Student: The target is the nitrite reductase small subunit from Gammaproteobacteria: MFSRSDLLENSGVCVLVEDVQVAVFYLPNETPEVYALGNHDPIGKANVLSRGIVGDINGELVVASPLYKQHFSLVTGRCLEEADVQVPVYQVRLEGETVVVSL

The starting binder is an antibody Fv: VH: EVQLVQSGAEVKKPGSSVKVSCKASGYTFTDFDMHWVRQAPGQGLEWIGEIDPEDGKTNYNQKFKDRATLTVDKSTSTAYMELSSLRSEDTAVYYCAREGFDEDIDEFQVIWGQGTLVTVSS VL: DIQMTQSPSSVSASVGDRVTITCKASQGIYLAVAWYQQKPGKSPKLLIYATDNLASGVPSRFSDSGSGTDFTLTISSLQPEDFATYFCQQQSYTPRTFGGGTKVEIK

This is the structural model for those sequences.
């Protein structure tokens, strides 16, 4: 759990949950407003997904990795460019001023 | 502080093989892929392939797949590129390069070895 | 494989000139384009990665732009240390491929 005030609109933050780096994205104009992926980019081999650019490709919410610009679905964790590549997706919700992430 | 030091220049006959070494220091060897690139005299750069030092998994440029072999020795933090059936057009400077995001310094880097001249004379 | 067609092959310029180098990909690629500088007898040096990301220590006179198939490196005001050969590289797909290079020479 961590504070809602730590979220950045239309971008990600990295949090550590039970020794797992989780990228949490806050999209205030979407339903749900928050999304959580593993922070590790398996193509770029670094923990950077929270730093990626959030966007929409054909109606699908994605984050583009800052390293090589592959897009990962915020909903499914799948890489749009490489069908066999996927990152973990975690449950996340807002409870008042608290962000709750469940592995 | 990160350094890639390559083996010295070699002169080879056509049909022989060459094995170039690339010794890494200043970082955890298995954390970054190693790439191999060559440059013929007065020419552009050509990607040969890459190897993941953690598990030894390789990707080759199709042009070289039957002649190039990339390997690593984790115990010495050394990458190797072997090219067989050498021809005069294989005369080039061969580079190793470490590419990736260094999380300790928060920077994307490409660190190159000094290059190894391989001359194939007929 | 993705072909990177780089132009011009050479340019003759003076200190202070604006220099523009282009690379065209044989098919659409994402913004995973890198630019390298190479001086004679030296290893290449990364200038820009993933389009619009200046590598550490690279002067702000270097910039790039592009999308789809067309990518451009710009040196806004050429300095004496910028006379070198420049290469683009696509990093979107395996195998990685380089442009043919552009030699920037003193006029």
């Amino acid at each position: 759990m961590f504070s809602r005030s730590d979220l950045l609109e239309n971008s990600g933050v990295c949090v550590l949950v039970e020794d797992v780096q989780v990228a949490v994205f806050y999209l205030p104009n979407e339903t749900p407003e928050v999304y959580a992926l593993g922070n590790h980019d398996p193509i770029g081999k670094a923990n950077v997904l929270s730093r990626g650019i959030v966007g929409d490709i054909n109606g699908e919410l994605v984050v583009a990795s800052p390293l090589y610009k592959q897009h990962f679905s915020l909903v499914t964790g799948r890489c749009l460019e490489e069908a066999d590549v996927q990152v973990p997706v975690y449950q996340v919700r807002l409870e008042g001023e608290t962000v709750v992430v469940s592995l | 502080e990160v350094q890639l030091v390559q083996s010295g220049a070699e002169v080879k006959k056509p049909g022989s093989s060459v094995k170039v070494s690339c010794k890494a220091s200043g970082y955890t060897f298995t954390d970054f892929d190693m790439h191999w690139v060559r440059q013929a005299p007065g020419q552009g750069l050509e990607w040969i392939g890459e190897i993941d030092p953690e598990d030894g998994k390789t990707n080759y440029n199709q042009k070289f797949k039957d002649r190039a072999t990339l390997t690593v020795d984790k115990s010495t933090s050394t990458a190797y590129m072997e090219l067989s059936s050498l021809r005069s057009e294989d005369t080039a400077v061969y580079y190793c390069a470490r590419e990736g995001f260094d999380e300790d310094i928060d920077e994307f880097q490409v660190i190159w070895g000094q290059g190894t001249l391989v001359t194939v004379s007929s | 494989d993705i072909q990177m067609t780089q132009s011009p092959s050479s340019v003759s310029a003076s200190v202070g000139d604006r220099v523009t180098i282009t690379c065209k990909a044989s098919q659409g690629i994402y913004l995973a384009v890198a630019w390298y500088q190479q001086k004679p007898g030296k290893s290449p040096k990364l200038l820009i990665y993933a389009t619009d990301n200046l590598a550490s220590g690279v002067p702000s006179r270097f910039s790039d732009s592009g999308s789809g198939t067309d990518f451009t490196l710009t040196i806004s005001s050429l300095q004496p240390e910028d006379f070198a050969t420049y290469f683009c590289q696509q990093q979107s797909y395996t195998p990685r491929t380089f442009g043919g290079g552009t030699k920037v020479e003193i006029k």

Where do they meet?

Tutor: Every structure and change in binding here is computed, not measured. Binder residues carry HC or LC for heavy or light chain, numbered sequentially along each; unprefixed residues are the target's.

HC Asp33 and HC Asp52 form salt bridges with Lys45. In CDR-H3, HC Phe101 lies against Ala46, Val48 and Leu67, HC Glu103 hydrogen-bonds to Asn47, and HC Asp106 pairs with Arg51. HC Glu99, HC Phe108, LC Ala32 and LC Gln91 surround Tyr68. LC Tyr30 meets His71 and Glu81, while LC Leu31 and LC Ala50 touch Lys69.

Student: What does LC tyrosine 93 to arginine do?

Tutor: Predicted affinity increases, and this mutant becomes the reference, the design that edits are made on and compared with. The CDR-L3 tyrosine has no stable contact, whereas arginine grazes Glu81, suggesting a benefit from opposite charges. LC Tyr30 moves from Glu81 to Lys69, and LC Ser92 gains a backbone hydrogen bond to Gln70.

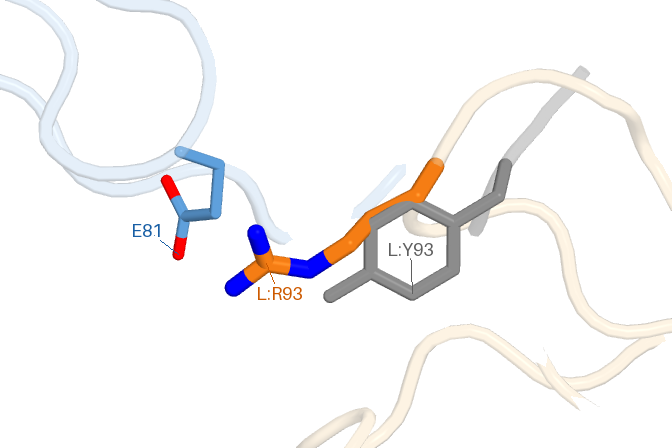
LC tyrosine 93 to arginine near Glu81, with the old side chain gray, the new one orange and target residues blue. Dashes in these pictures mark polar contacts in a single prediction; only those that persist from model to model count as bonds in the text.

Student: And HC aspartate 33 to threonine with HC isoleucine 105 to leucine?

Tutor: The pair is favored by the calculation and carried forward. HC position 33 gives up its salt bridge and only brushes Ile43 and Lys45, but that lysine gains a hydrogen bond from the HC Thr30 backbone and packing from HC Asp52. Neither residue at HC 105 holds a contact. Rearrangement around Lys45 may help, though neither edit can be credited alone.

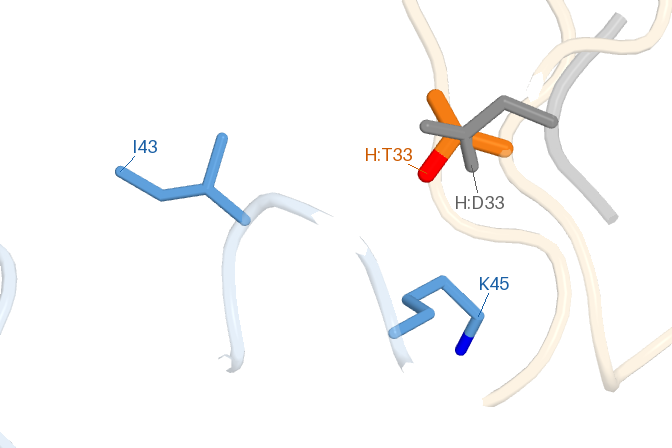
HC aspartate 33 to threonine beside target Ile43 and Lys45.

Student: What about HC phenylalanine 108 to leucine with LC arginine 93 to tyrosine?

Tutor: That mutant is a much poorer predicted binder. Leucine keeps the contact with Tyr68 but loses Leu67. Tyrosine still rests against Glu81, without arginine's complementary charge. Both losses plausibly contribute.

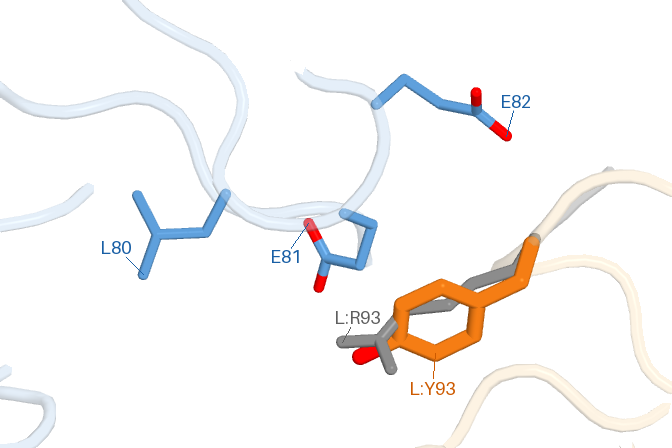
LC arginine 93 to tyrosine near target Leu80, Glu81 and Glu82.

Student: Suppose the LC takes tyrosine 30 to arginine, tyrosine 49 to proline and arginine 96 to serine?

Tutor: Predicted affinity decreases. LC position 30 trades packing on Lys69 and His71 for hydrogen bonds to the Tyr68 and Lys69 backbone. The framework proline loses a light touch on Pro66 and Leu67, and serine loses LC Arg96's hydrogen bond and packing with Tyr68. The binder also shifts on the target, so blame is hard to assign.

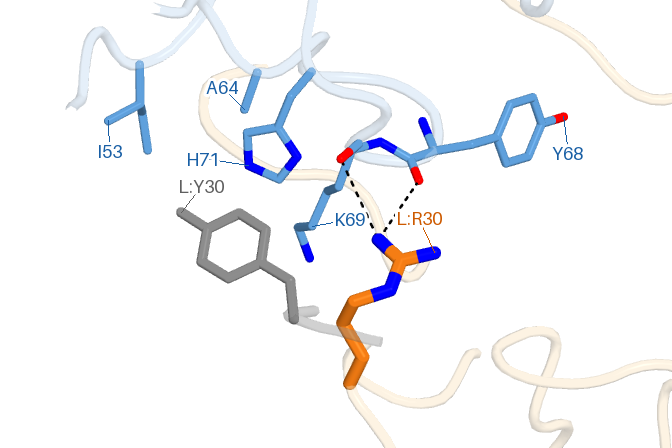
LC tyrosine 30 to arginine near target Tyr68, Lys69 and His71.

Student: How about HC glutamate 99 to glutamine with LC arginine 96 to lysine?

Tutor: Together they are computed to be unfavorable. Glutamine preserves the hydrogen bond to Tyr68 but not the packing, and lysine loses arginine's hold on that residue. LC Thr94 also loses a hydrogen bond to Glu82. Even conservative edits seem able to loosen the fit around Tyr68.

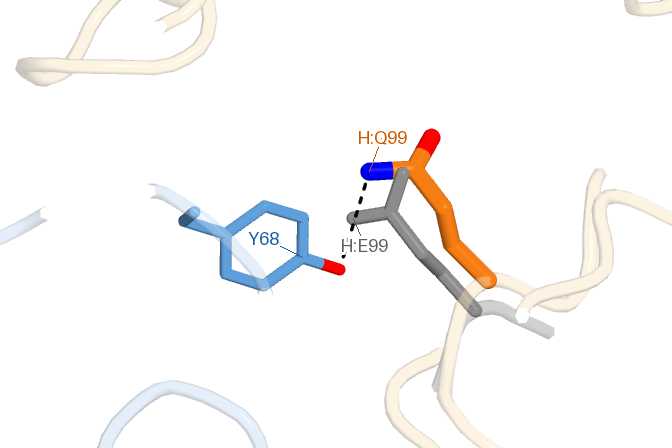
HC glutamate 99 to glutamine beside target Tyr68.

Student: What follows from HC threonine 33 to aspartate with LC tyrosine 30 to glycine?

Tutor: Predicted affinity decreases sharply. The mutant cannot be placed reliably on the target, so its contacts are unknown. Glycine removes the ring that covers Lys69 and His71, a plausible cause, though not one tested alone.

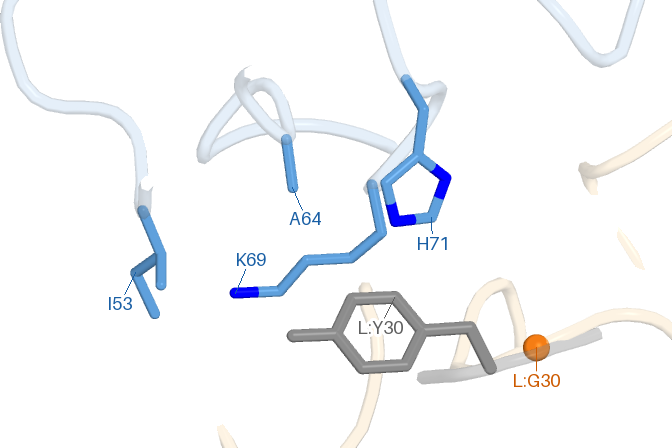
LC tyrosine 30 to glycine, with target Ile53, Ala64, Lys69 and His71.

Student: And HC phenylalanine 108 to isoleucine by itself?

Tutor: This is a better predicted binder and the new reference. Isoleucine contacts both Leu67 and Tyr68, as phenylalanine does, so an aromatic ring appears unnecessary. HC Glu103 loses its contacts with Ala46 and Asn47. The compact branched shape may fit better, but the contacts alone don't explain the gain.

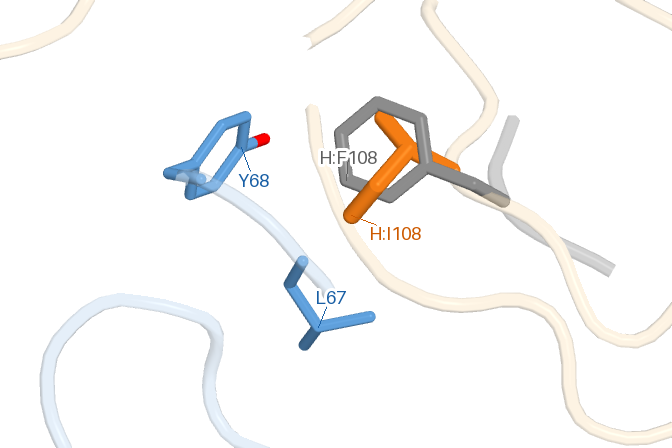
HC phenylalanine 108 to isoleucine beside target Leu67 and Tyr68.

Student: What if HC threonine 33 to aspartate and LC tyrosine 30 to glycine come with HC phenylalanine 101 to tyrosine?

Tutor: The combination is strongly disfavored by the calculation. Aspartate regains its salt bridge to Lys45, while HC Thr30 loses its bond there. The new tyrosine hydrogen-bonds to Arg51 but leaves Val48, and glycine abandons Lys69 and His71. The added polar contacts apparently cannot repay the lost packing.

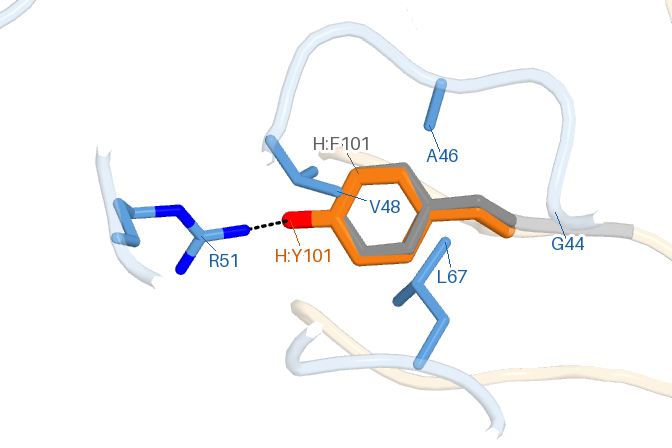
HC phenylalanine 101 to tyrosine among target Ala46, Val48, Arg51 and Leu67.

Student: What happens with LC valine 33 to leucine?

Tutor: Predicted affinity is essentially unchanged, and the reference keeps valine. Neither side chain makes a lasting target contact, which fits a neutral result.

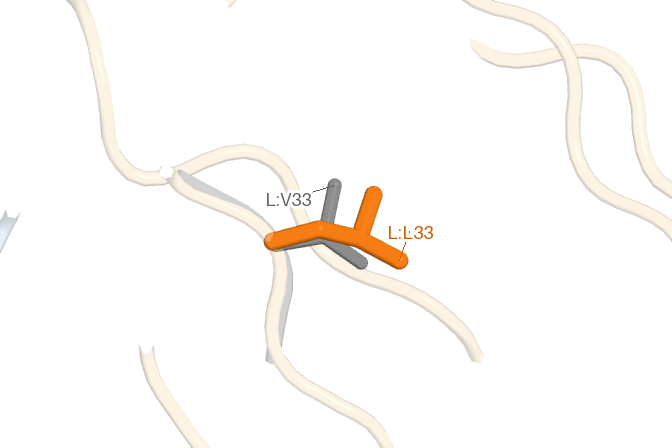
LC valine 33 to leucine, with no target residue close enough to draw.

Student: And HC isoleucine 108 to leucine?

Tutor: The edit is computed to be unfavorable. Leucine again touches Tyr68 and misses Leu67, and gains elsewhere, including a salt bridge from HC Glu54 to Lys45, don't compensate. Since these side chains are isomers, the branch position probably decides whether both target residues are reached.

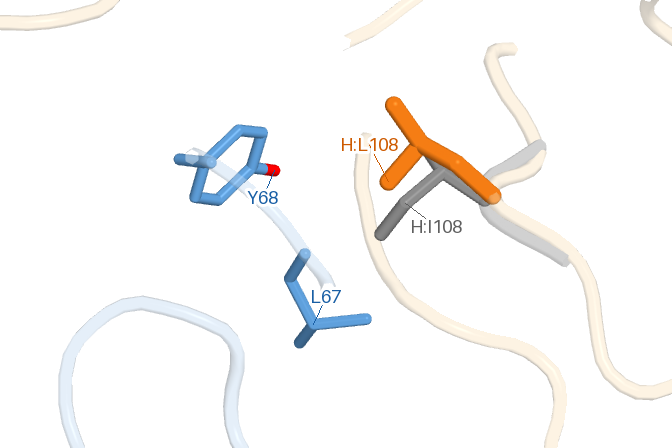
HC isoleucine 108 to leucine beside target Leu67 and Tyr68.

Student: How does HC glutamate 54 to aspartate fare with LC arginine 96 to isoleucine?

Tutor: It gives a poorer predicted binder. The shorter side chains lose glancing contacts with Lys45 and Tyr68, respectively. Lys45 also loses its bond to HC Thr30 and its packing with HC Asp52, so peripheral residues may matter by supporting their neighbors.

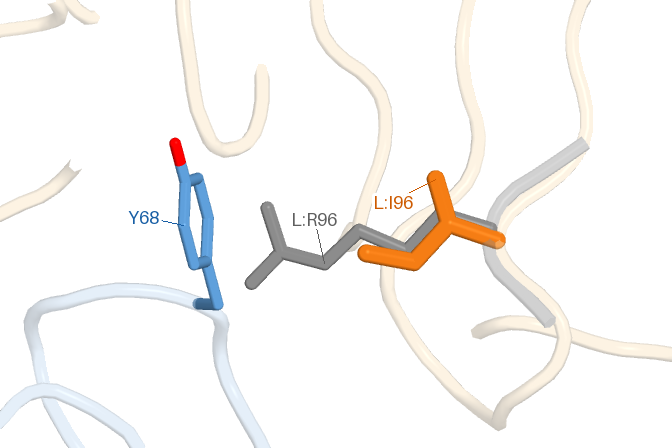
LC arginine 96 to isoleucine near target Tyr68.

Student: What about HC phenylalanine 32 to leucine with LC tyrosine 30 to valine?

Tutor: There is a large decrease in predicted affinity. HC position 32 only skims Lys45 either way, though HC Asp52 stops packing there. Valine retains His71 but loses Lys69, suggesting it is too small to span both as tyrosine does.

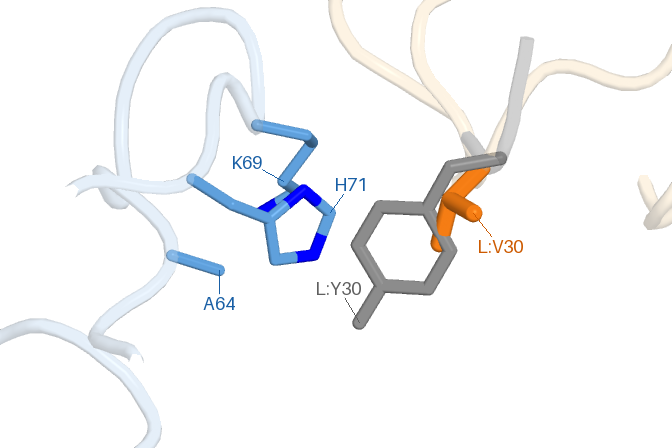
LC tyrosine 30 to valine near target Ala64, Lys69 and His71.

Student: And HC aspartate 31 to serine with LC arginine 93 to proline?

Tutor: The calculation disfavors them. HC position 31 remains at the fringe of Lys45. Proline only brushes Glu81 and Glu82, where arginine lies against Glu81, and LC Gln91 loses its backbone hydrogen bond to Gln70. Proline may cost both charge attraction and a suitable loop shape.

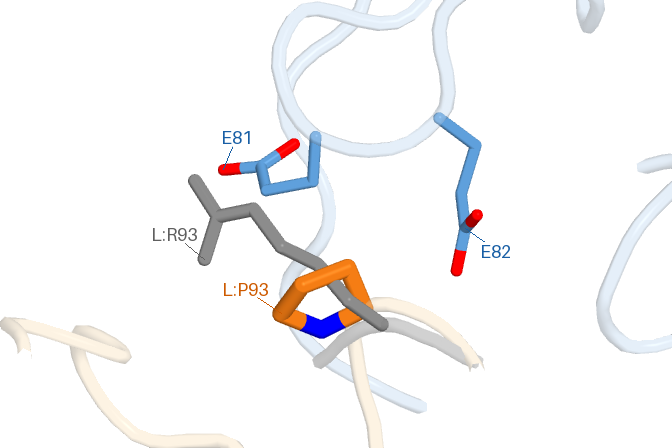
LC arginine 93 to proline near target Glu81 and Glu82.

Student: What does LC leucine 31 to isoleucine do?

Tutor: Predicted affinity decreases. Both residues sit against Lys69, so the contacts offer no explanation. Branching nearer the backbone may suit this part of CDR-L1 less well.

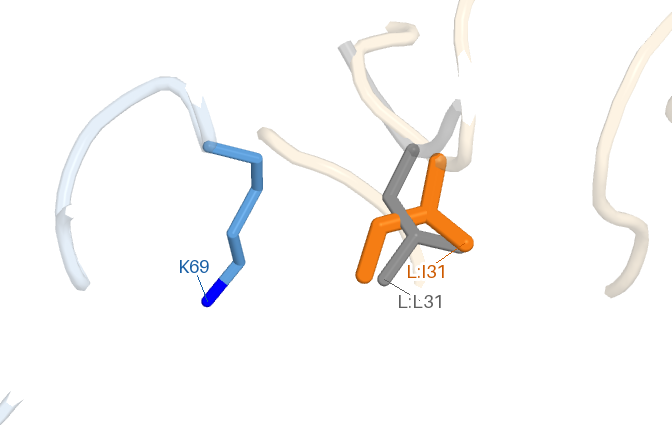
LC leucine 31 to isoleucine beside target Lys69.

Student: Suppose HC aspartate 52 to glutamine, HC phenylalanine 101 to leucine and LC arginine 96 to tyrosine are combined?

Tutor: The result is a far poorer predicted binder. No dependable bound arrangement emerges. In the reference, these positions respectively pair with Lys45, cover Ala46, Val48 and Leu67, and graze Tyr68. Several regions may be disturbed at once, but their shares cannot be separated.

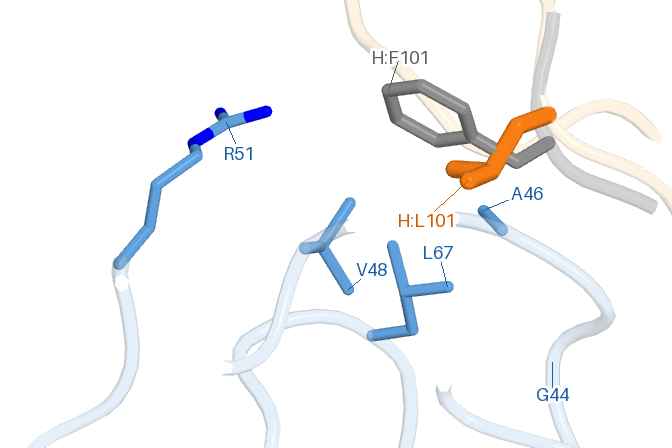
HC phenylalanine 101 to leucine, overlaid on the reference pose, with target Ala46, Val48, Arg51 and Leu67.

Student: How about LC leucine 31 to tyrosine with LC serine 92 to threonine?

Tutor: These are computed to be highly unfavorable. Threonine keeps the backbone bond to Gln70 and adds contact with Glu81. However, the new tyrosine scarcely meets Lys69, and LC Tyr30 leaves that lysine and touches Ile57. The bulkier ring may disrupt how CDR-L1 sits on Lys69.

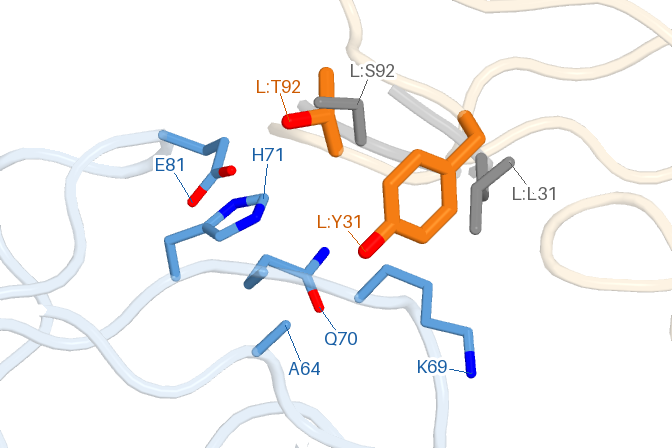
LC serine 92 to threonine and leucine 31 to tyrosine, with target Lys69, Gln70, His71 and Glu81.

Student: And HC threonine 33 to aspartate, HC aspartate 52 to threonine and LC alanine 32 to serine?

Tutor: Predicted affinity increases, and all three enter the reference. The salt bridge to Lys45 passes from HC position 52 to HC Asp33, while HC Thr52 supplies a hydrogen bond. Serine turns alanine's faint touch on Tyr68 into a hydrogen bond to its backbone, and LC Ala50 swaps packing on Lys69 for a backbone hydrogen bond. These polar matches may explain the joint gain. HC Asp33 is evidently acceptable here, which casts more suspicion on LC Gly30 in the earlier mutants containing both.

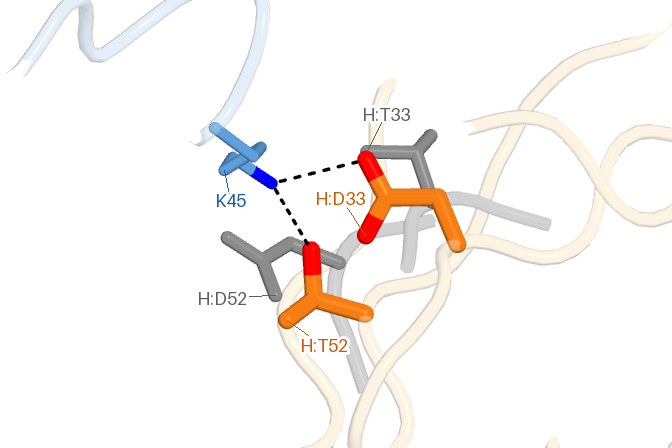
HC aspartate 52 to threonine and threonine 33 to aspartate around target Lys45.

Student: What about HC glutamate 99 to glutamine, HC aspartate 106 to serine and LC serine 32 to valine?

Tutor: This mutant is heavily disfavored by the calculation. Glutamine still hydrogen-bonds to Tyr68, but HC Ser106 loses the Arg51 salt bridge, and valine touches Tyr68 without a hydroxyl to bond to its backbone. The binder repositions, gaining bonds to Gln21 and Asn47 while HC Asp33 and HC Thr52 lose theirs to Lys45. The removed polar groups may help set its orientation.

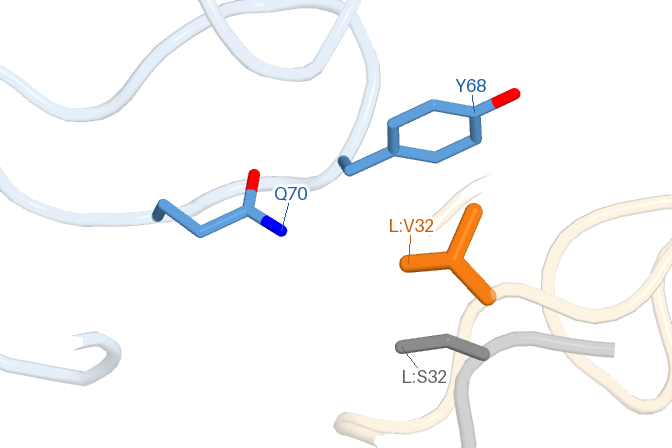
LC serine 32 to valine near target Tyr68 and Gln70, with the old binder overlaid on the new pose.

Student: Which design comes out best overall?

Tutor: The one carrying HC Thr52, HC Leu105, HC Ile108, LC Ser32 and LC Arg93, a far better predicted binder than the start, with a confidently modelled interface: VH: EVQLVQSGAEVKKPGSSVKVSCKASGYTFTDFDMHWVRQAPGQGLEWIGEITPEDGKTNYNQKFKDRATLTVDKSTSTAYMELSSLRSEDTAVYYCAREGFDEDLDEIQVIWGQGTLVTVSS VL: DIQMTQSPSSVSASVGDRVTITCKASQGIYLSVAWYQQKPGKSPKLLIYATDNLASGVPSRFSDSGSGTDFTLTISSLQPEDFATYFCQQQSRTPRTFGGGTKVEIK

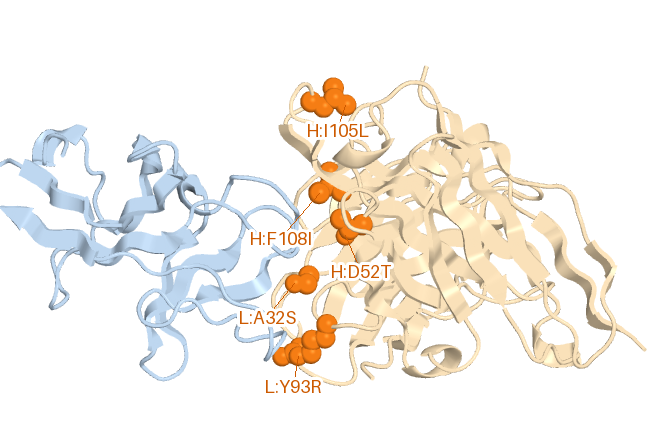
The final complex, with the target pale blue, the binder pale orange and side chains that differ from the start as orange spheres.

Student: So what does this target want from a binder?

Tutor: The predictions favor a close fit along Leu67 to His71. That means isoleucine at HC 108 reaching both Leu67 and Tyr68, tyrosine at LC 30 spanning Lys69 and His71, and leucine at LC 31 against Lys69. HC Glu99 and LC Ser32 hydrogen-bond to Tyr68, the CDR-L3 backbone bonds to Gln70, and HC Phe101 covers the hydrophobic patch of Ala46, Val48 and Leu67.

Around that core they favor complementary charges: HC Asp33, assisted by HC Thr52, at Lys45, HC Asp106 at Arg51, and LC Arg93 near Glu81.

They disfavor leucine at HC 108 and isoleucine at LC 31, so shape matters even between isomers. With less certainty, because those edits come in combinations, they also disfavor shrinking LC Tyr30, enlarging LC Leu31, replacing LC Arg93 or LC Arg96, and neutralizing HC Glu99 or HC Asp106.